# Editing a minibinder against a Nitrospira DUF1794 protein

The target is a DUF1794 domain-containing protein from an unclassified Nitrospira.

Target sequence: MAREQSLPQPEIRTAGTRGTWPYVLLLVLAGSLCGFWPGQALAEHPSQLPLPFDLIKTLVGTWQGNKQTLNGQETITVEYALTARGTAVVERIFPDTPKEMVSIYTQDGHEMVMTHYCLLGNQPRMKTSSPVTGNFIPLSYIDGTGMRSVQDKHMHKLTLTIIDNRHINHEWTVFENGRELATHTFAFARR

Starting binder: MSDDDLALDEKGYTKKQRIFFAMYRFLNALEKLHKKYGKKAGISDKTFNKVMVELRIANARVLQ

Structure prediction before any mutation:
């Protein structure tokens, strides 16, 4: 192999019989010129708690769950997709059917806002409650449209639980006449 | 934010979206490989799925 013969290297790299301090100085200078600290690179890992909107973006794709009905099990399909150049997440429950419902999630600072388009014919808007833990995303009603008042029947709360990469829960709470009427929990697996 | 960050391709995607979806597809392929080989190698579903959540979070941050 016609390798370039080892160019005569400056002997500066072999200077110093007193240990490694000259090489430590060169490494520090090179690191400073590159703007790279080994310890700093390790210390700049993401924060311990991701933002709730970052967590919702992990759900992109198709999810499937079941509920028992009088006619046997009914499959519930949920799809999450990015829209608005990745600044919003669209959740479609029962997509492409007459029972389709849509929820649209957006980031608002460190919080997340969601608008739900409901089979009840109204549009409750919810936001994350503080504090948010890494695997629980509680959303609570702030306002809405399609209701005369909050006394009308509406979805008032949603808690999303991310169990792992393949398993999530929805817990939906319905209000009517100023009080909790029912809470329904649905389990989904990533398809 | 530069104009390149807002530029759309022929299908209407930004550069950040293209990176997100490319990685999303790669992570989905990694799940298939785990199903085929990883369990036989002793990598539990619990451990694999915990790592996958972290990878999906990292990918979600591409869109920040």
């Amino acid at each position: 192999m016609a390798r370039e013969q080892s160019l005569p290297q400056p002997e500066i790299r072999t200077a110093g019989t007193r240990g490694t301090w000259p090489y430590v100085l060169l490494l520090v200078l090179a690191g400073s010129l590159c703007g790279f600290w080994p310890g700093q690179a390790l210390a700049e890992h993401p924060s311990q708690l991701p933002l709730p909107f970052d967590l919702i973006k992990t759900l992109v794709g198709t999810w499937q769950g079941n509920k028992q009905t009088l006619n046997g099990q009914e499959t519930i399909t949920v799809e999450y997709a990015l829209t608005a150049r990745g600044t919003a997440v669209v959740e479609r429950i029962f997509p492409d059917t007459p029972k389709e419902m849509v929820s649209i999630y957006t980031q608002d600072g460190h919080e997340m806002v969601m608008t739900h388009y409901c089979l009840l014919g109204n549009q409750p808007r919810m936001k994350t409650s503080s504090p948010v833990t890494g695997n629980f995303i509680p959303l609570s009603y702030i306002d809405g449209t399609g209701m005369r008042s909050v006394q009308d029947k509406h979805m008032h709360k949603l808690t999303l639980t991310i169990i792992d990469n393949r398993h999530i829960n929805h817990e939906w709470t319905v209000f009517e006449n100023g009080r909790e009427l029912a809470t329904h929990t649905f389990a989904f697996a990533r398809r | 934010m530069s104009d390149d960050d807002l530029a759309l391709d022929e299908k209407g995607y930004t550069k950040k979206q293209r990176i997100f979806f490319a990685m999303y597809r790669f992570l989905n392929a990694l799940e298939k490989l785990h199903k085929k080989y990883g369990k036989k190698a002793g990598i539990s579903d619990k451990t694999f799925n915990k790592v996958m959540v972290e990878l999906r979070i990292a990918n979600a941050r591409v869109l920040q």

All structures and outcomes here are computed predictions, with nothing measured in the lab.

## Step 1: L6I+E31K

L6I+E31K greatly reduces predicted binding, and the starting design remains the incumbent. Binder E31, on helix 1, hydrogen-bonds to target N165 and forms a salt bridge with target R166, while binder loop residue L6 only grazes target R85. The variant has no reliable pose. Lysine would plausibly repel R166, though neither edit is tested alone.

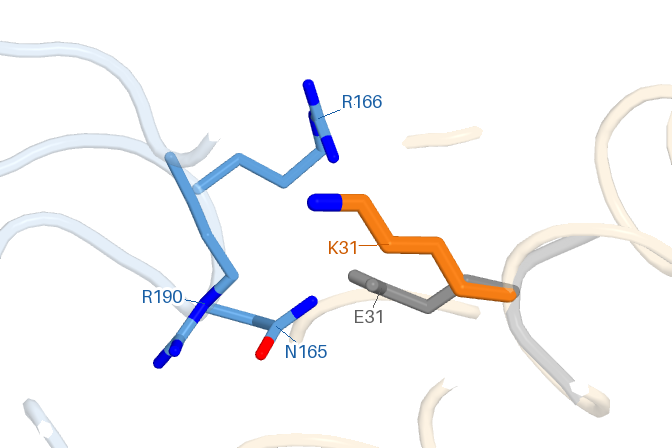
E31K on the earlier pose near target N165, R166 and R190, with the old side chain gray, the new one orange and target residues blue. The close-ups each come from a single predicted structure, whose polar contacts are dashed; the text goes by what most predictions agree on, which may be fewer bonds.

## Step 2: Q17W+N49Q

Predicted affinity decreases sharply with Q17W+N49Q. In the incumbent, Q17 on helix 1 rests against target R85, and N49 on helix 2 lies along target D164, N165 and R166, hydrogen-bonding to N165. Tryptophan's bulk or glutamine's extra length could spoil these fits, but the variant's placement is too uncertain to tell. Both edits are dropped.

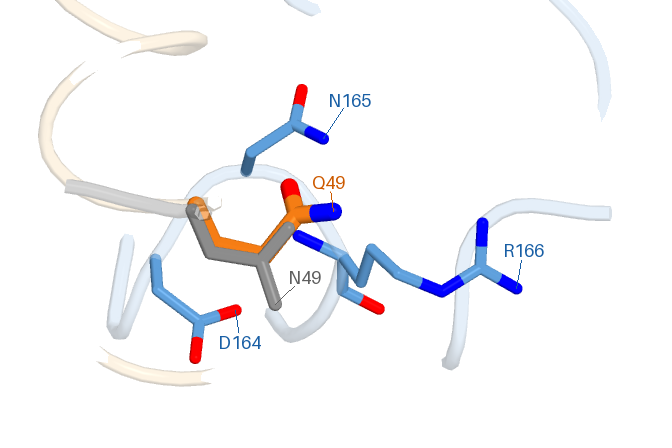
N49Q, laid onto the earlier pose, with target D164, N165 and R166.

## Step 3: A60G+R61M

A60G+R61M is computed to be highly unfavorable and is discarded. Late in helix 2, binder A60 sits against target D54 and K57, with a backbone hydrogen bond to K57, and binder R61 touches target P50. No convincing complex emerges afterward. Glycine may loosen the helix, while methionine removes a positive charge near the acidic D54.

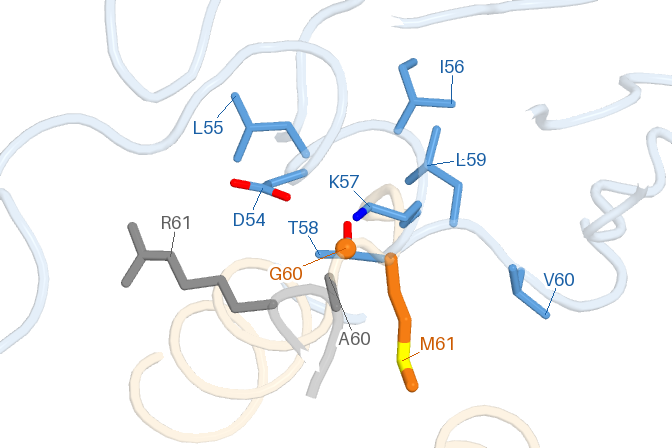
A60G+R61M on the earlier pose, alongside target residues D54 through V60.

## Step 4: F20R+F21D+Y24F

F20R+F21D+Y24F is expected to reduce affinity severely, so the incumbent stands. On binder helix 1, F20 covers target V60 and L82, F21 meets L82, and Y24 meets V60. The variant cannot be placed with confidence. Putting two charges on this hydrophobic patch is a likely cause, although the contribution of Y24F is unknown.

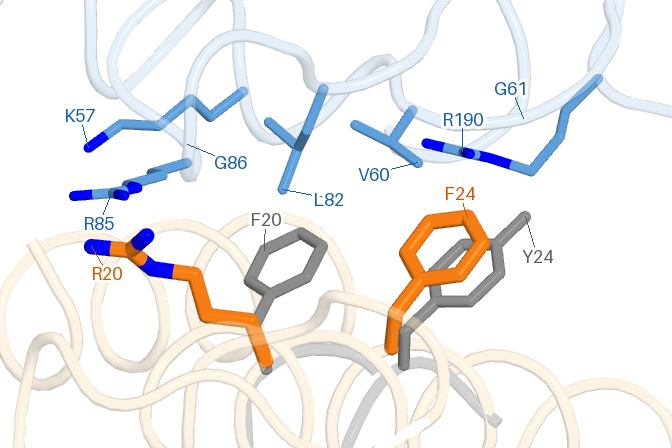
F20R and Y24F on the earlier pose, with target residues including V60, L82 and R85.

## Step 5: L8D+Q17E+R56A

With L8D+Q17E+R56A, predicted binding is greatly reduced, and nothing is kept. Binder R56, on helix 2, lies against target T58 and R190 and hydrogen-bonds to target N165. Binder Q17 contacts target R85, which the binder's loop residue L8 just brushes. The variant lacks a dependable pose. Alanine cannot reach as arginine does, and the two new acids evidently offer no rescue.

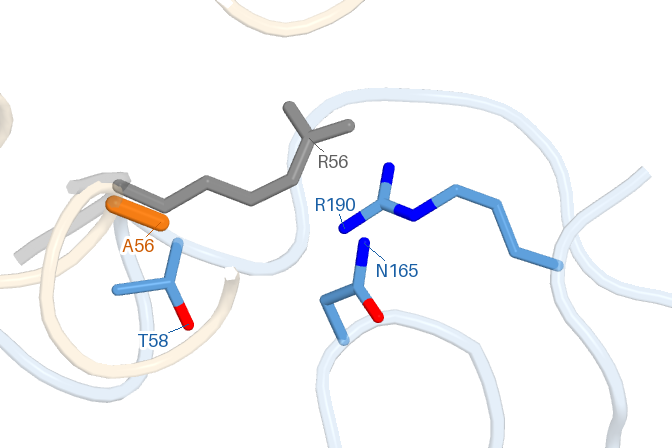
R56A with target T58, N165 and R190.

## Step 6: L8W+Q17D+R61Y

L8W+Q17D+R61Y is predicted to be very harmful and is set aside. It alters both the binder's L8 and Q17 near target R85 and its R61 on target P50. The bulky rings, the shorter acid or the lost positive charge could each matter; with no trustworthy pose, the contacts cannot distinguish them.

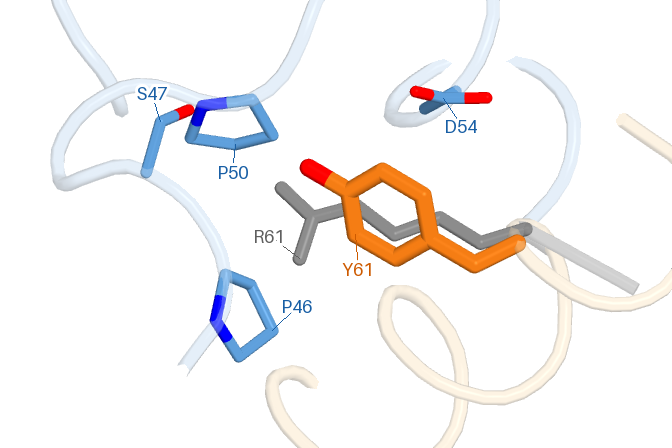
R61Y on the earlier pose, near target P46, S47, P50 and D54.

## Step 7: F21Y

F21Y leaves predicted binding essentially unchanged. Tyrosine keeps phenylalanine's contact with target L82 and also reaches target P10 as the pose shifts. The shared ring probably preserves the packing, but the extra contact brings no evident benefit, and the incumbent keeps F21.

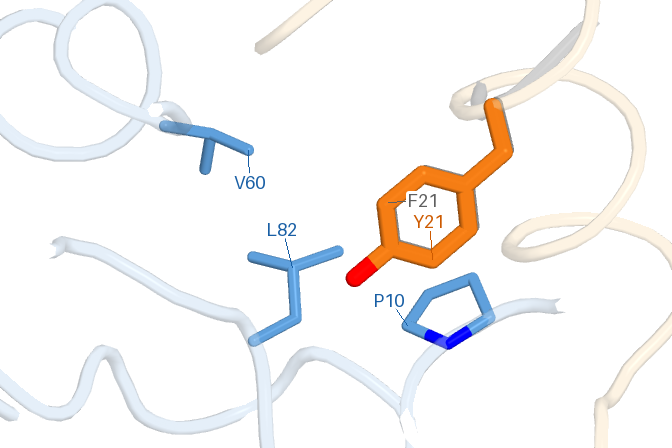
F21Y with target P10, V60 and L82, the old binder laid onto the new pose.

## Step 8: R56W

R56W causes a large decrease in predicted affinity and is rejected. No reliable complex remains, and here a single edit is responsible. Although binder R56 lies near the like charge of target R190, its flexible chain can rest on target T58 while its tip bonds to target N165. A rigid, bulky indole probably cannot do both.

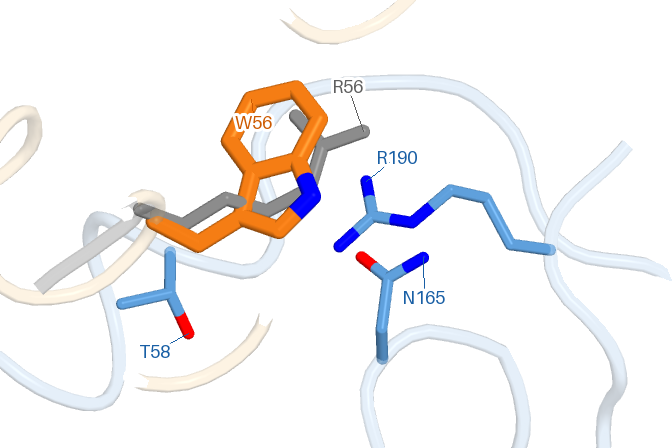
R56W on the earlier pose, among target T58, N165 and R190.

## Step 9: F21L+E31S+R56L

F21L+E31S+R56L is computed to be strongly unfavorable, leaving the incumbent in place. The binder gives up a ring on target L82, the acid paired with target R166, and the arginine bonded to target N165. The new pose is uncertain. Weakening two polar links to one target loop seems a likely cause, but the shares cannot be separated.

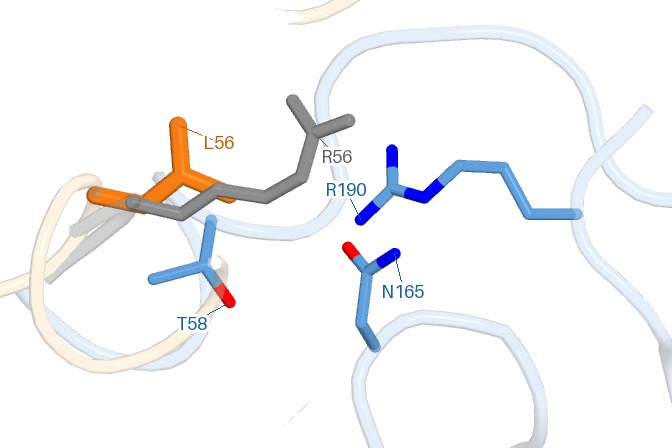
R56L, laid onto the earlier pose, with target T58, N165 and R190.

## Step 10: K46E

K46E improves predicted binding and enters the incumbent. Neither lysine nor glutamate at this helix 2 position touches the target steadily. Elsewhere, binder F26 gains contact with target L26, and binder Y37 with target G19 and Y23. The charge reversal may change how the binder settles against that target helix, but no direct contact explains the gain.

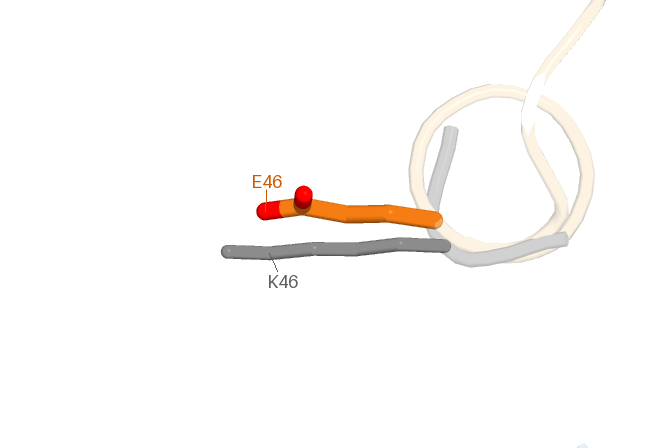
K46E, the old binder laid onto the new pose, with no target residue close enough to draw.

## Step 11: L6D+F21Y+I57Q

L6D+F21Y+I57Q is expected to reduce affinity greatly and is dropped. In the incumbent, L6 rests on target R85, F21 on target L82, and I57 of helix 2 among target P50, L55 and T58. The variant finds no convincing pose. Since F21Y alone is predicted to be harmless in step 7, suspicion falls on the two swaps from hydrophobic to polar side chains.

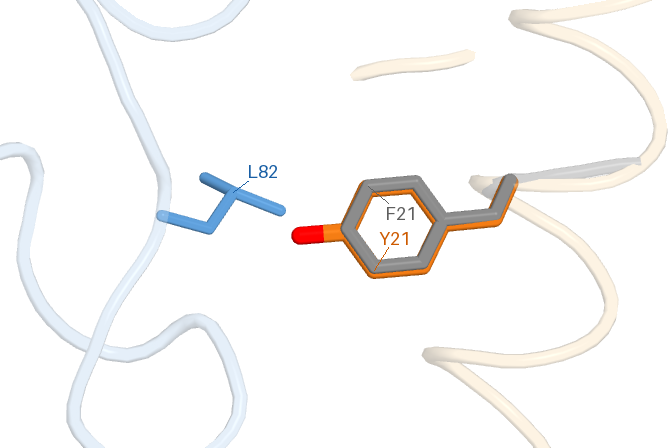
F21Y on the earlier pose, beside target L82.

## Step 12: E31D+M52I+E54K

Predicted affinity increases with E31D+M52I+E54K, and all three are carried forward. Binder D31 retains glutamate's hydrogen bond to target N165 and salt bridge with target R166. On binder helix 2, I52 touches N165 as methionine does, and K54 grazes target C34, where glutamate has no steady partner.

Binder I19 and M23 now meet target W37, and binder K35 meets R166. In exchange, binder N49 loses its contacts with N165, and binder F48 leaves target Y23. The shorter acid may allow a better overall fit, but no edit can be credited alone.

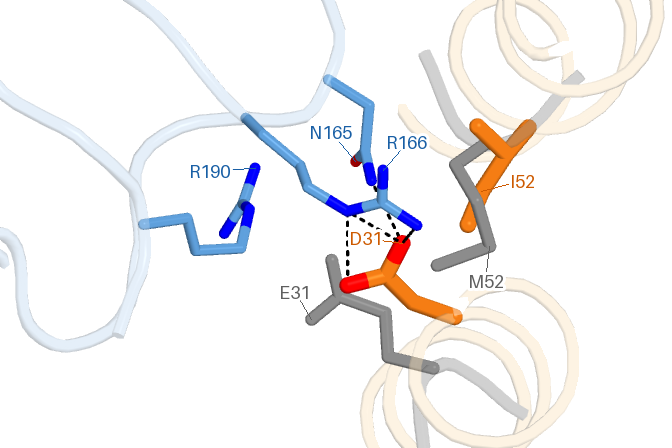
E31D and M52I with target N165, R166 and R190.

## Step 13: Q64R

Q64R is predicted to be harmless but no real help, and is not adopted. The binder's terminal glutamine hardly reaches target K57, whereas arginine contacts target L51 and forms a salt bridge with target D54. However, binder R61 loses its own bridge to D54, and binder L30 loses target L27, so gains and losses may cancel.

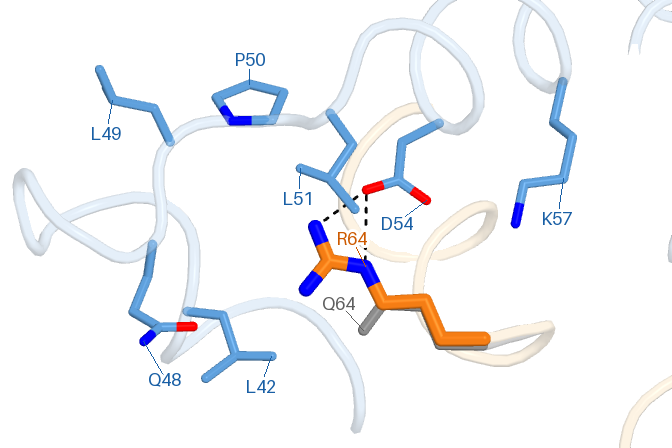
Q64R with nearby target residues, including L51, D54 and K57.

## Step 14: Q17M+Y24N

Q17M+Y24N is computed to be favorable and gives the new incumbent. Binder M17 keeps glutamine's contact with target R85, perhaps suiting that arginine's hydrocarbon stem better. Binder N24 only skims target V60, giving up tyrosine's packing and its hydrogen bond to the V60 backbone. Binder M1 also leaves R85. These changes are mostly losses, so the contacts do not explain the improvement.

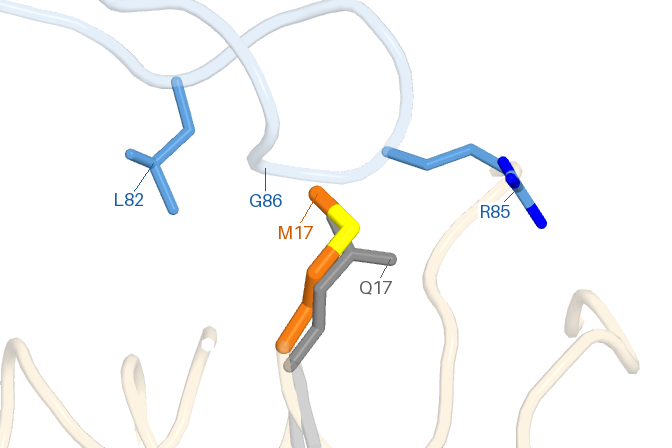
Q17M with target L82, R85 and G86.

## Step 15: N28D+R56M

Predicted binding is greatly reduced by N28D+R56M, and the incumbent holds. Binder M56 still touches target T58 and N165, but lacks arginine's hydrogen bond and its contact with target R190. On binder helix 1, D28 loses asparagine's faint touch on R190. The pose shifts: binder V53 gains target D164, while binder L30 and H34 leave target Y23. Packing alone appears insufficient at position 56, though N28D may contribute.

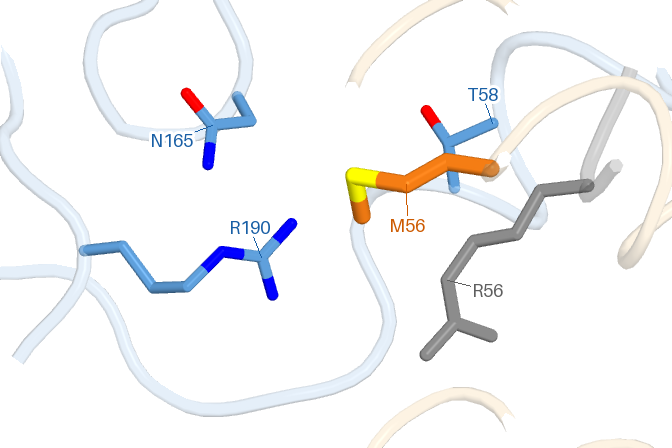
R56M beside target T58, N165 and R190.

## Step 16: A58E

After A58E, predicted binding is about unchanged, and alanine stays. On binder helix 2, A58 touches target Q40, whereas glutamate finds no steady partner. Binder R61 also loses a hydrogen bond to the backbone of target L49. Neither contact seems essential.

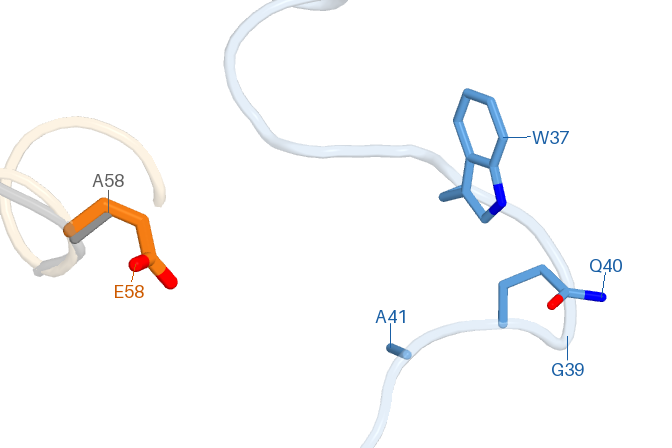
A58E with target W37, G39, Q40 and A41.

## Step 17: K40E+I43W+I57K

K40E+I43W+I57K is predicted to be severely harmful and is discarded. In the loop between the binder's helices, I43 nestles among target I12, Y23 and L27; tryptophan meets only G19 and Y23. Lysine at binder position 57 keeps target L55 and hydrogen-bonds to target N135, but loses target P50. Binder E40 lacks lysine's light contact with target T17 and T20.

As the pose shifts, binder L30, L33 and H34 all lose their packing against Y23. Bulk at one hydrophobic site and charge at another plausibly unseat the binder.

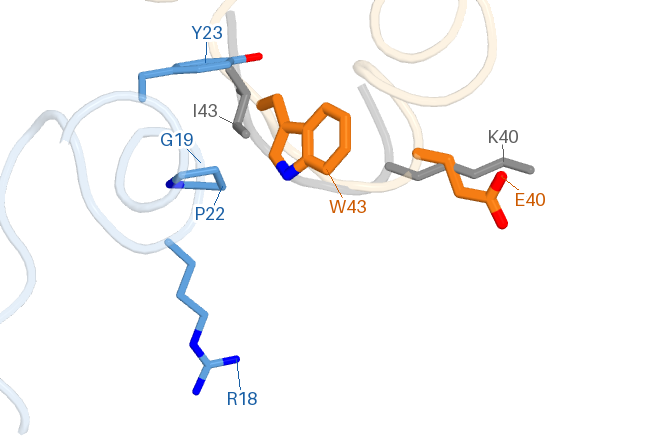
I43W and K40E with target R18, G19, P22 and Y23, the old binder laid onto the new pose.

## Step 18: D31Q+N59Q

Predicted affinity decreases with D31Q+N59Q, so neither edit is kept. Binder Q31 still hydrogen-bonds to target N165 and touches target R166, but cannot form aspartate's salt bridge. On binder helix 2, Q59 loses asparagine's hydrogen bond to target W37. Binder K35 and R56 also stop packing against target R166 and R190, respectively. Either lost polar link could account for the decline.

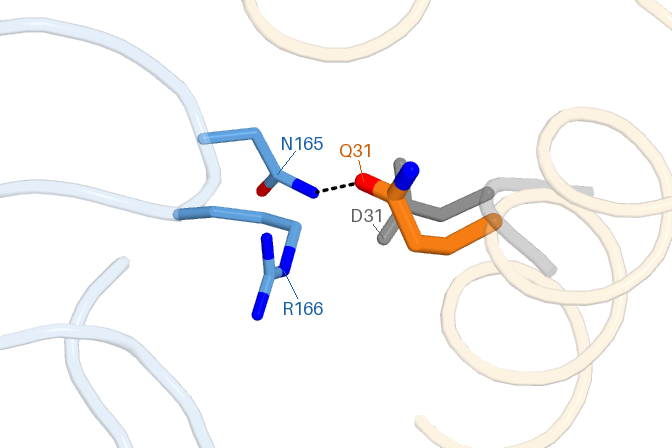
D31Q with target N165 and R166.

## The final design

The best design overall is the incumbent from step 14, carrying Q17M+Y24N+E31D+K46E+M52I+E54K. Its predicted binding is greatly improved over the start, and its interface is modelled with confidence.

Final binder: MSDDDLALDEKGYTKKMRIFFAMNRFLNALDKLHKKYGKKAGISDETFNKVIVKLRIANARVLQ

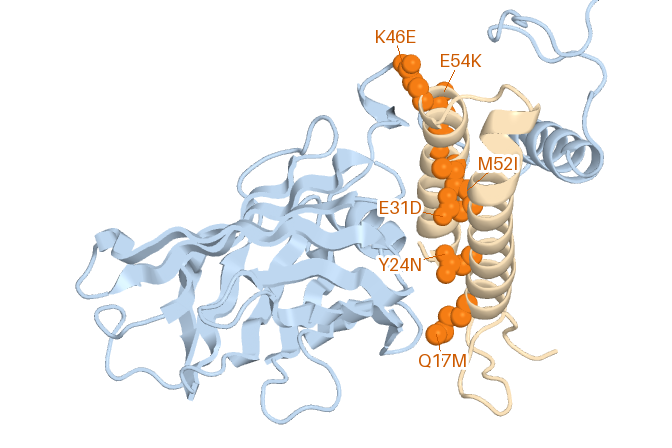
The whole final complex, with the target pale blue, the binder pale orange and side chains that differ from the start as orange spheres.

## What this target wants from a binder

The predictions favor specific polar partners for the target's N165 and R166 loop: an acid at binder position 31 and arginine at 56. Every variant lacking either has reduced predicted binding, although only R56W is tested alone.

Around these, they favor hydrophobic packing: binder F20 and an aromatic residue at 21 on the target's V60 and L82 patch, binder I57 on target P50 and L55, and binder L30, L33 and I43, helped by H34 and Y37, around target Y23. Binder A60 beside target D54 and K57, and binder N59 bonded to target W37, also look worth keeping. This evidence comes mostly from combined edits and modelled contacts.

Glutamate at binder position 46 is the only isolated gain, despite having no steady target contact. The binder's D31, I52 and K54 are favored as a group, as are M17 and N24.

The predictions argue against charges on the hydrophobic patches, extra bulk at binder position 43, and shifts that pull helix 1 off target Y23. Added contacts, such as those from F21Y or Q64R, do not necessarily raise predicted affinity.